Substitutions in a nanobody directed against a Frankiaceae monooxygenase

The target was an antibiotic biosynthesis monooxygenase from Frankiaceae.

Target sequence: MSVTVIVKFVVDPTMFGEAHRERAAEFAAVSSDGKAQGCLHHRFVAGEDHVLAVDEWESVEAFQNFFANQTEIPGLMQAAGVSAPPEVSVYQSLNSADSF

Starting nanobody, numbered sequentially along the chain: QVQLQESGGGLVQAGGSLRLSCAASGRSFSILDMGWFRQAPGTEREFVAAITWATEYPYYADSVKGRFTISIDKAKNTVYLQMNSLKPEDTAVYYCAAQAFDDGGNLYLYWGQGTQVTVSS

Computed backbone of the complex, before any changes:
């Protein structure tokens, strides 16, 4: 049963966007590692004063194991202008006829 | 759930040092990260420092880098904040915070009750 995980980074979205482009290979390596460990879908979206990673994971356990033990994300995020650990929220999917 | 118990606050002269501690206790939890926020009267609560539990990666607000050091003792489920070269601007209530999973896989943000740090000139 998959879950949606929202990871909120308090950061200047312009600074993050620049780092995201300049370090694209590093971001791709992290996302590839996540995919190998049960990440089903991954994207970044920008707000006014934050960036969200909007993910789908096979399970909470898969996300927890990957994210808690990932050694490269904190340094990459700090280089992108993130100065605090992200706020993490986990959501169960609502199964309905209107889902696509 | 998780209870956070802070200690180590108090009154200190400018230039002095304090060490804050925060112990997490409770049943069947798994810490993702722990850290400290602070709030002075009439201001918003602001981030100070945090550390990831498994990998022990530290984060610091710019205002405290080089003066404060965060560390953990995993065996005691305790985070420490060593605060050196304290300034009157560091005066605030310091809150321990933790993101932790319960045994059902739910992730919660827990807060301590706060400890007062007062830095006098």
């Amino acid at each position: 049963m998959s879950v949606t995980v929202i990871v909120k980074f308090v950061v200047d979205p312009t600074m993050f966007g620049e780092a995201h482009r300049e370090r694209a290979a590093e971001f791709a390596a992290v996302s590839s590692d996540g995919k190998a460990q049960g990440c089903l879908h991954h994207r970044f979206v920008a707000g006014e004063d934050h960036v969200l990673a909007v993910d789908e994971w096979e399970s909470v356990e898969a996300f927890q194991n990957f994210f808690a033990n990932q050694t490269e994300i904190p340094g990459l995020m700090q280089a992108a202008g993130v100065s605090a650990p992200p706020e993490v929220s986990v959501y169960q999917s609502l199964n309905s006829a209107d889902s696509f | 759930q998780v209870q956070l118990q802070e200690s180590g606050g108090g009154l200190v002269q400018a230039g002095g040092s304090l060490r804050l501690s925060c112990a997490a206790s409770g049943r069947s939890f798994s810490i993702l990260d722990m850290g400290w926020f602070r709030q002075a009267p009439g201001t918003e609560r602001e981030f100070v420092a945090a550390i990831t539990w498994a990998t022990e990666y530290p984060y610091y607000a710019d205002s405290v880098k080089g003066r404060f050091t965060i560390s953990i003792d995993k065996a005691k489920n305790t985070v420490y904040l060593q605060m050196n070269s304290l300034k009157p601007e560091d005066t605030a209530v310091y809150y321990c915070a933790a993101q932790a999973f319960d045994d059902g896989g739910n992730l919660y943000l827990y807060w301590g009750q706060g400890t007062q740090v007062t830095v006098s000139s």

All structures and effects on binding described here were computed predictions, not experimental measurements.

The first mutant carried T55Y in CDR2, and its predicted affinity fell far below that of the starting design. Thr55 had rested against the target's Asn69, whereas the mutant could not be placed reliably on the target. The site may have had too little room for an aromatic ring.

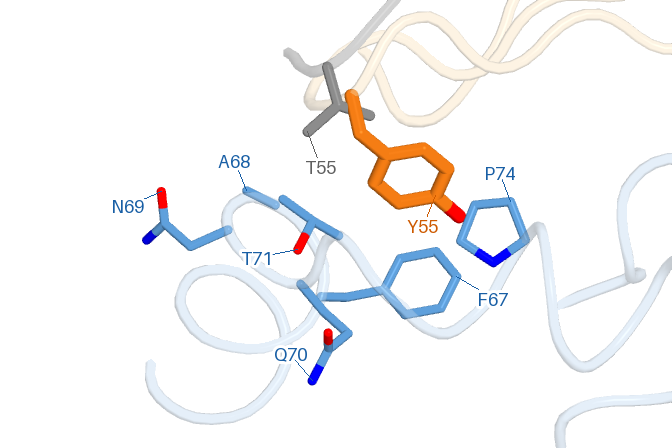
T55Y near target residues Phe67 to Thr71 and Pro74, with the old side chain in gray, the new in orange and the target's residues in blue. In every panel, a dashed line is a polar contact in that particular model; only those that persist from model to model count as bonds in the text.

With Y57Q, also in CDR2, the nanobody was expected to bind far less avidly. Tyr57 had lain across Pro74, Gly75 and Gln78 of a target helix and hydrogen-bonded to Gln78. Glutamine gave no dependable binding mode, suggesting that a polar amide could not replace the broad ring. The starting design remained the running best.

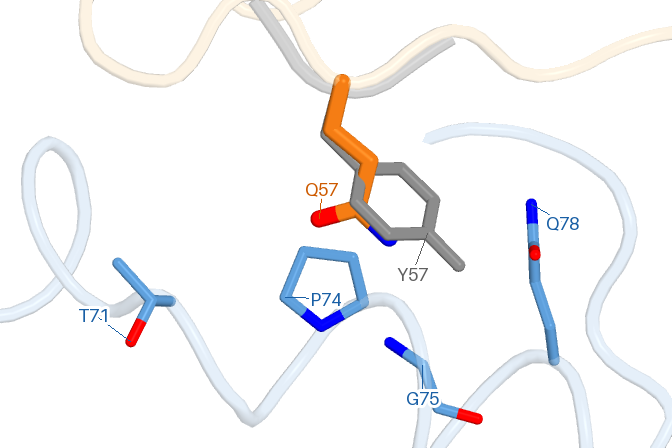
Y57Q laid onto the earlier pose, with target residues Thr71, Pro74, Gly75 and Gln78.

When F101W was introduced into CDR3, predicted binding went up. Phe101 had touched the target's Val60 and Gln64, and tryptophan additionally reached Phe63 and Val90. The larger ring probably covered this mostly hydrophobic patch more fully, outweighing the loss of the binder's Ser30 hydrogen bond to Gln64 and its Leu32 contact with Ala68. This mutant became the running best.

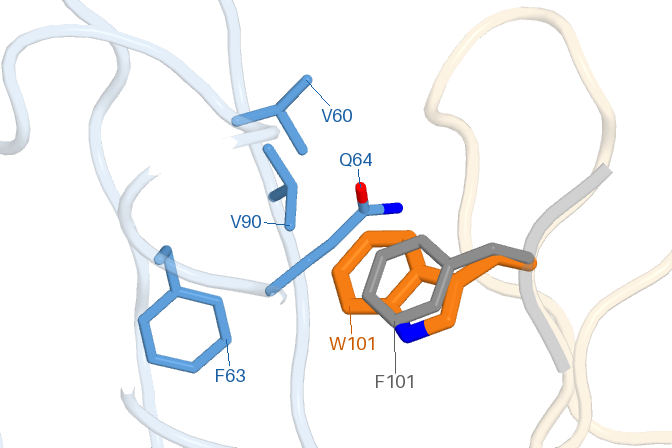
F101W with target residues Val60, Phe63, Gln64 and Val90.

The neighbouring CDR3 substitution A100L registered a decline in computed affinity. Neither alanine nor leucine made steady contact with the target, so the contacts did not explain the result. Ala100 was kept.

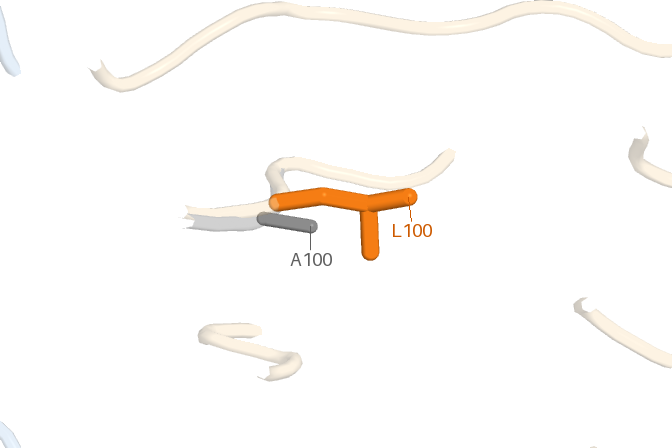
A100L, with no target residue close enough to be drawn.

For L32M in CDR1, predicted affinity stayed near that of the running best. Leu32 had leaned on the target's Phe67, and methionine, a similarly sized but more flexible hydrophobic residue, touched both Phe67 and Val88. The added reach brought no evident benefit, and leucine was retained.

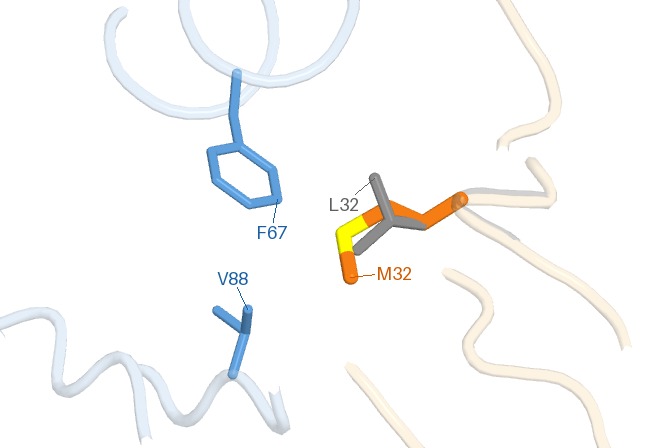
L32M with target residues Phe67 and Val88.

With L32F at the same position, the nanobody was predicted to bind less tightly. Phenylalanine kept the contact with target Phe67 and added Ala68, but the binder shifted. Its Phe47 lost the target's Ala84 and Pro85, and its Ala50 lost Pro85, while its Phe37 and Gln99 moved against Pro85 and its Tyr57 reached Thr71. The rigid ring seemed to force a poorer overall fit and was not carried forward.

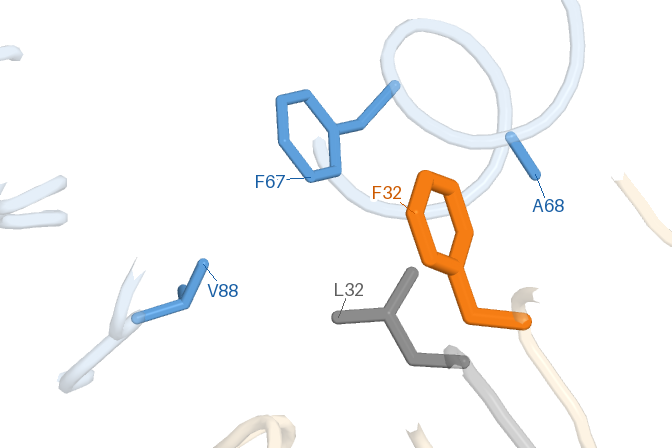
L32F with target residues Phe67, Ala68 and Val88.

When W101P was applied to CDR3, modelled binding dropped sharply. Trp101 had covered the target's Val60, Phe63, Gln64 and Val90, and with proline no reliable complex emerged. Proline presumably left that patch uncovered and may also have distorted the loop by restricting its backbone.

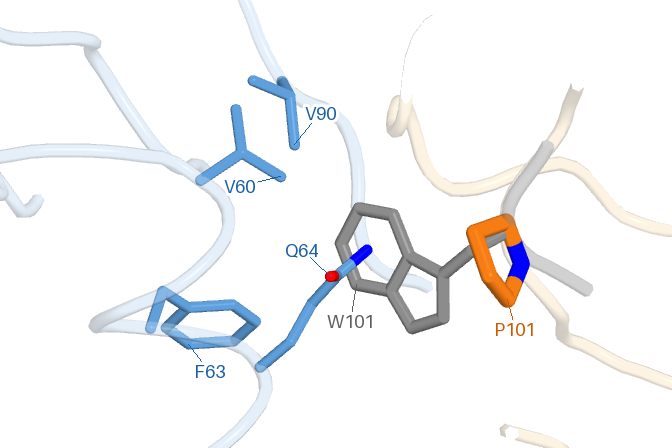
W101P with target residues Val60, Phe63, Gln64 and Val90.

The CDR2 mutant A50F showed a large fall in computed affinity. The methyl group of Ala50 had sat against Pro85 in a target loop, whereas phenylalanine left the binder's placement uncertain. Such a close approach probably allowed no space for a ring, and alanine stayed.

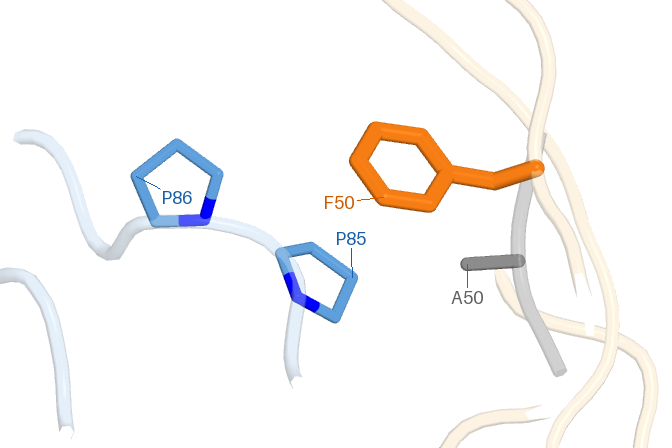
A50F with target residues Pro85 and Pro86.

For Q99G in CDR3, predicted affinity was greatly diminished relative to the running best. Gln99 had hydrogen-bonded to the target backbone at Pro86 and Val88, and the mutant had no well-defined bound position. Glycine has no side chain to offer such bonds, and its flexibility may also have loosened the loop.

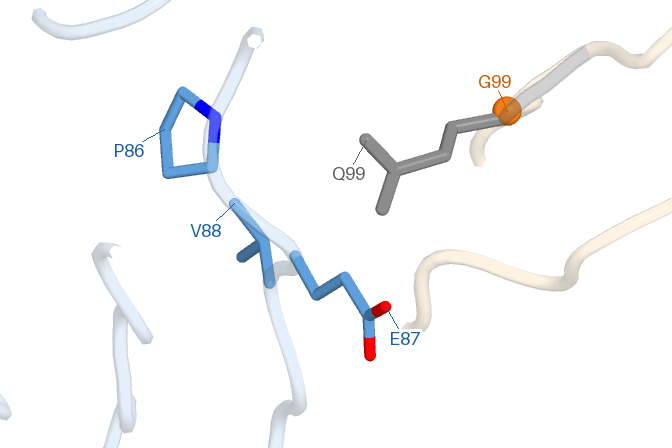
Q99G laid onto the earlier pose, with target residues Pro86, Glu87 and Val88.

With Y57R in CDR2, the nanobody was expected to bind much more weakly. Arginine gave up the tyrosine's contacts with target Pro74, Gly75 and Gln78 and only grazed Thr71. The binder moved, drawing its Phe47 and Ala50 away from the target loop around Pro85. Its Gln99 now touched Pro85, its Trp101 reached Phe67 and its Asn106 hydrogen-bonded to the Val90 backbone, but these gains did not compensate. A flexible, charged chain appeared ill suited to the helix face, and the running best still carried F101W alone.

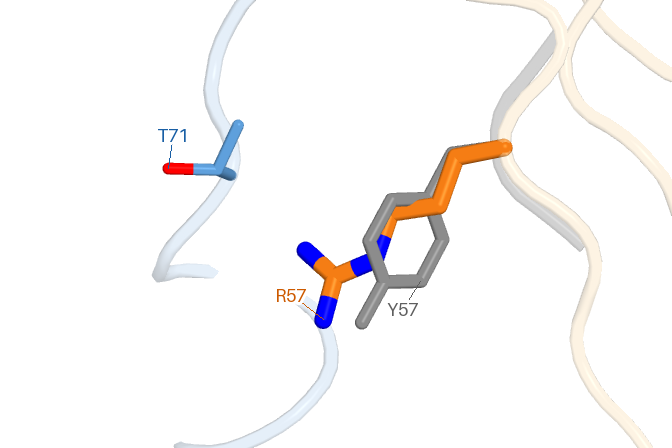
Y57R with target residue Thr71, the old binder laid onto the new pose.

When A54N was introduced into CDR2, predicted binding rose. Ala54 had touched the target's Ala68, and asparagine preserved this contact while adding a hydrogen bond to Asn69. The short amide probably helped by reaching a polar partner without disturbing the existing packing. F101W+A54N became the running best.

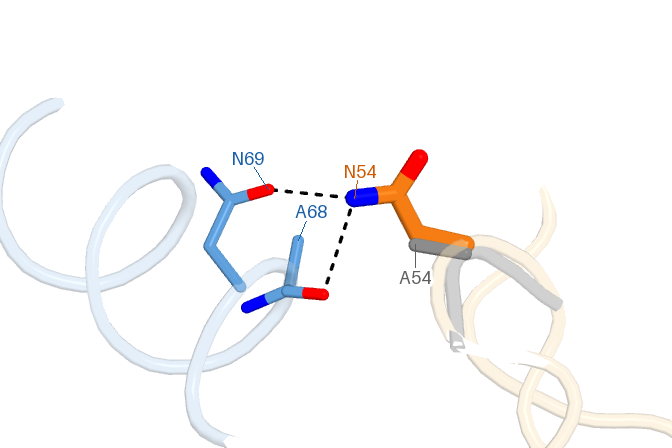
A54N with target residues Ala68 and Asn69.

On this background, L32M in CDR1 registered essentially no change in computed affinity. Methionine again added the target's Val88 to the Phe67 contact made by leucine. The two side chains appeared to serve about equally well, and Leu32 stayed.

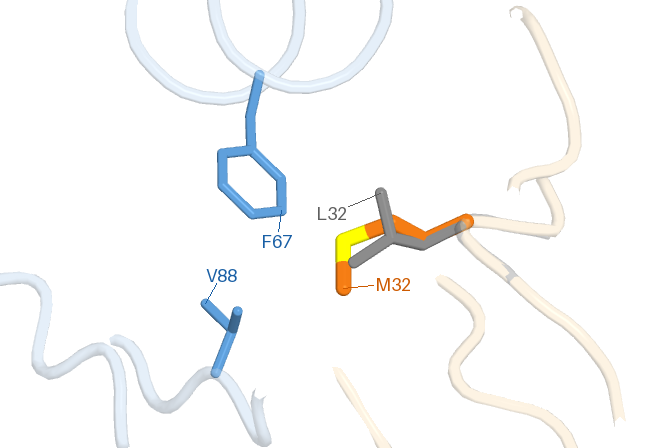
L32M beside target residues Phe67 and Val88.

For Q99R in CDR3, predicted affinity improved over the running best. Glutamine had hydrogen-bonded to the target backbone at Pro86 and Val88, whereas arginine bonded only at Pro86, so the contacts alone did not explain the gain. Attraction to the target's nearby Glu87 was conceivable, although no salt bridge was seen. F101W+A54N+Q99R became the running best.

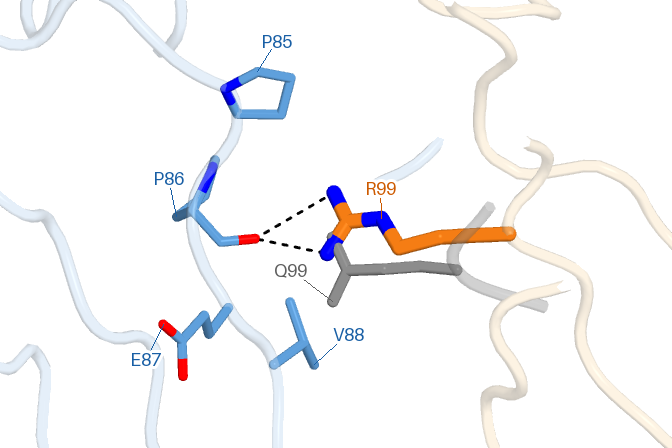
Q99R with target residues Pro85, Pro86, Glu87 and Val88.

With T52Y in CDR2, the nanobody was expected to bind less avidly. Thr52 had made no lasting contact with the target, while tyrosine reached its Pro74. The new contact did not account for the decline, though the bulky ring may have crowded its own loop. Threonine was retained.

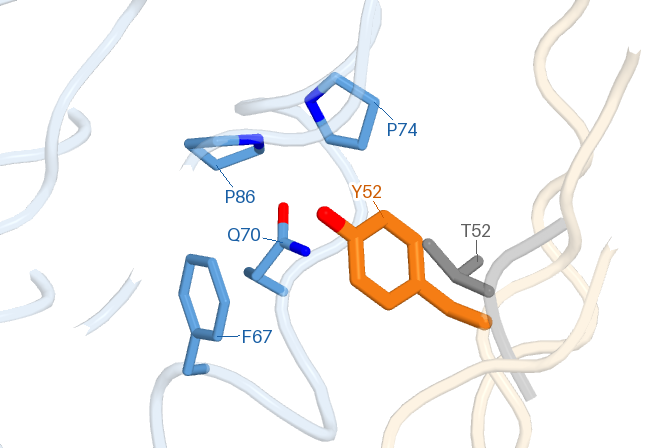
T52Y with target residues Phe67, Gln70, Pro74 and Pro86.

When Y57S was applied to CDR2, modelled binding fell steeply. Tyr57 in the running best still lay on the target's Pro74, Gly75 and Gln78, by now without its hydrogen bond, and serine yielded no trustworthy complex. Since serine kept a hydroxyl but lacked the ring, this result joined those for glutamine and arginine in pointing to a need for aromatic packing.

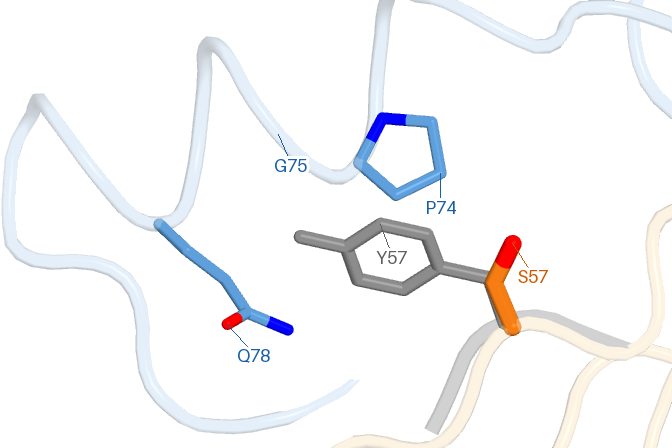
Y57S laid onto the earlier pose, with target residues Pro74, Gly75 and Gln78.

Added to F101W+A54N+Q99R, the CDR1 substitution L32M left computed affinity about level. Here both leucine and methionine touched only the target's Phe67, suggesting that this shared contact mattered more than the one with Val88. Methionine was not adopted.

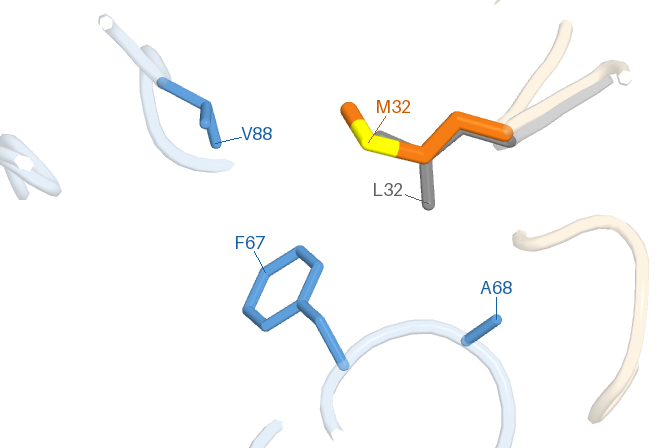
L32M with target residues Phe67, Ala68 and Val88.

For Y59L in CDR2, predicted affinity was lower than that of the running best. Tyr59 had rested on the target's Ala84 and Pro85. Leucine touched these as well as Gln78 and Ser83, but the binder's Ala50 lost contact with Pro85. A flat ring may have seated this proline-containing loop better than a branched chain did, and tyrosine was kept.

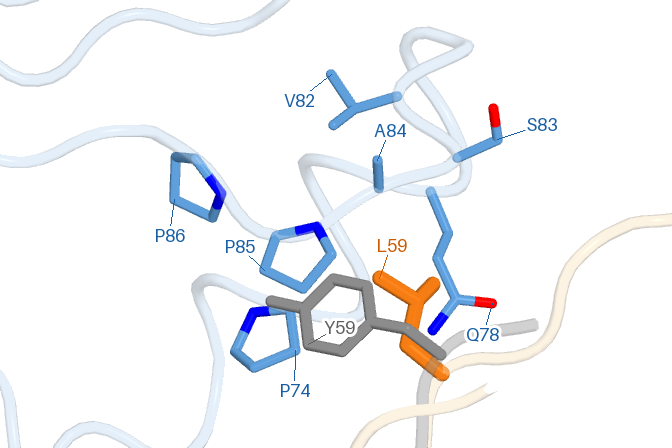
Y59L with target residues including Gln78, Ser83, Ala84 and Pro85.

The best design overall was F101W+A54N+Q99R, which had a confidently modelled interface and was predicted to bind far better than the starting nanobody.

Final sequence: QVQLQESGGGLVQAGGSLRLSCAASGRSFSILDMGWFRQAPGTEREFVAAITWNTEYPYYADSVKGRFTISIDKAKNTVYLQMNSLKPEDTAVYYCAARAWDDGGNLYLYWGQGTQVTVSS

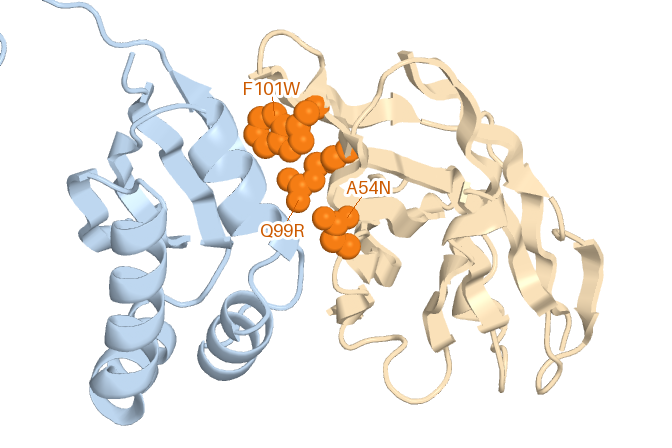
The whole final complex, with the target in pale blue, the binder in pale orange and the side chains that differ from the start as orange spheres.

Taken together, the predictions favored a binder that laid aromatic side chains on three parts of the target: Trp101 on the patch formed by Val60, Phe63, Gln64 and Val90, Tyr57 on the helix at Pro74, Gly75 and Gln78, and Tyr59, with the framework's Phe47, on the loop at Ala84 and Pro85. Around these they favored a small residue at binder position 50, leucine or methionine at 32 against the target's Phe67, asparagine at 54 to hydrogen-bond with Asn69, and arginine at 99 to reach the Pro86 backbone. They disfavored bulky replacements at binder positions 32, 50, 52, 55 and 100, loss of the rings at 57, 59 and 101, and removal of the side chain at 99. Touching more of the target was not sufficient in itself, and the predictions went against the mutants that gained contacts while drawing the binder's Ala50 away from the target's Pro85.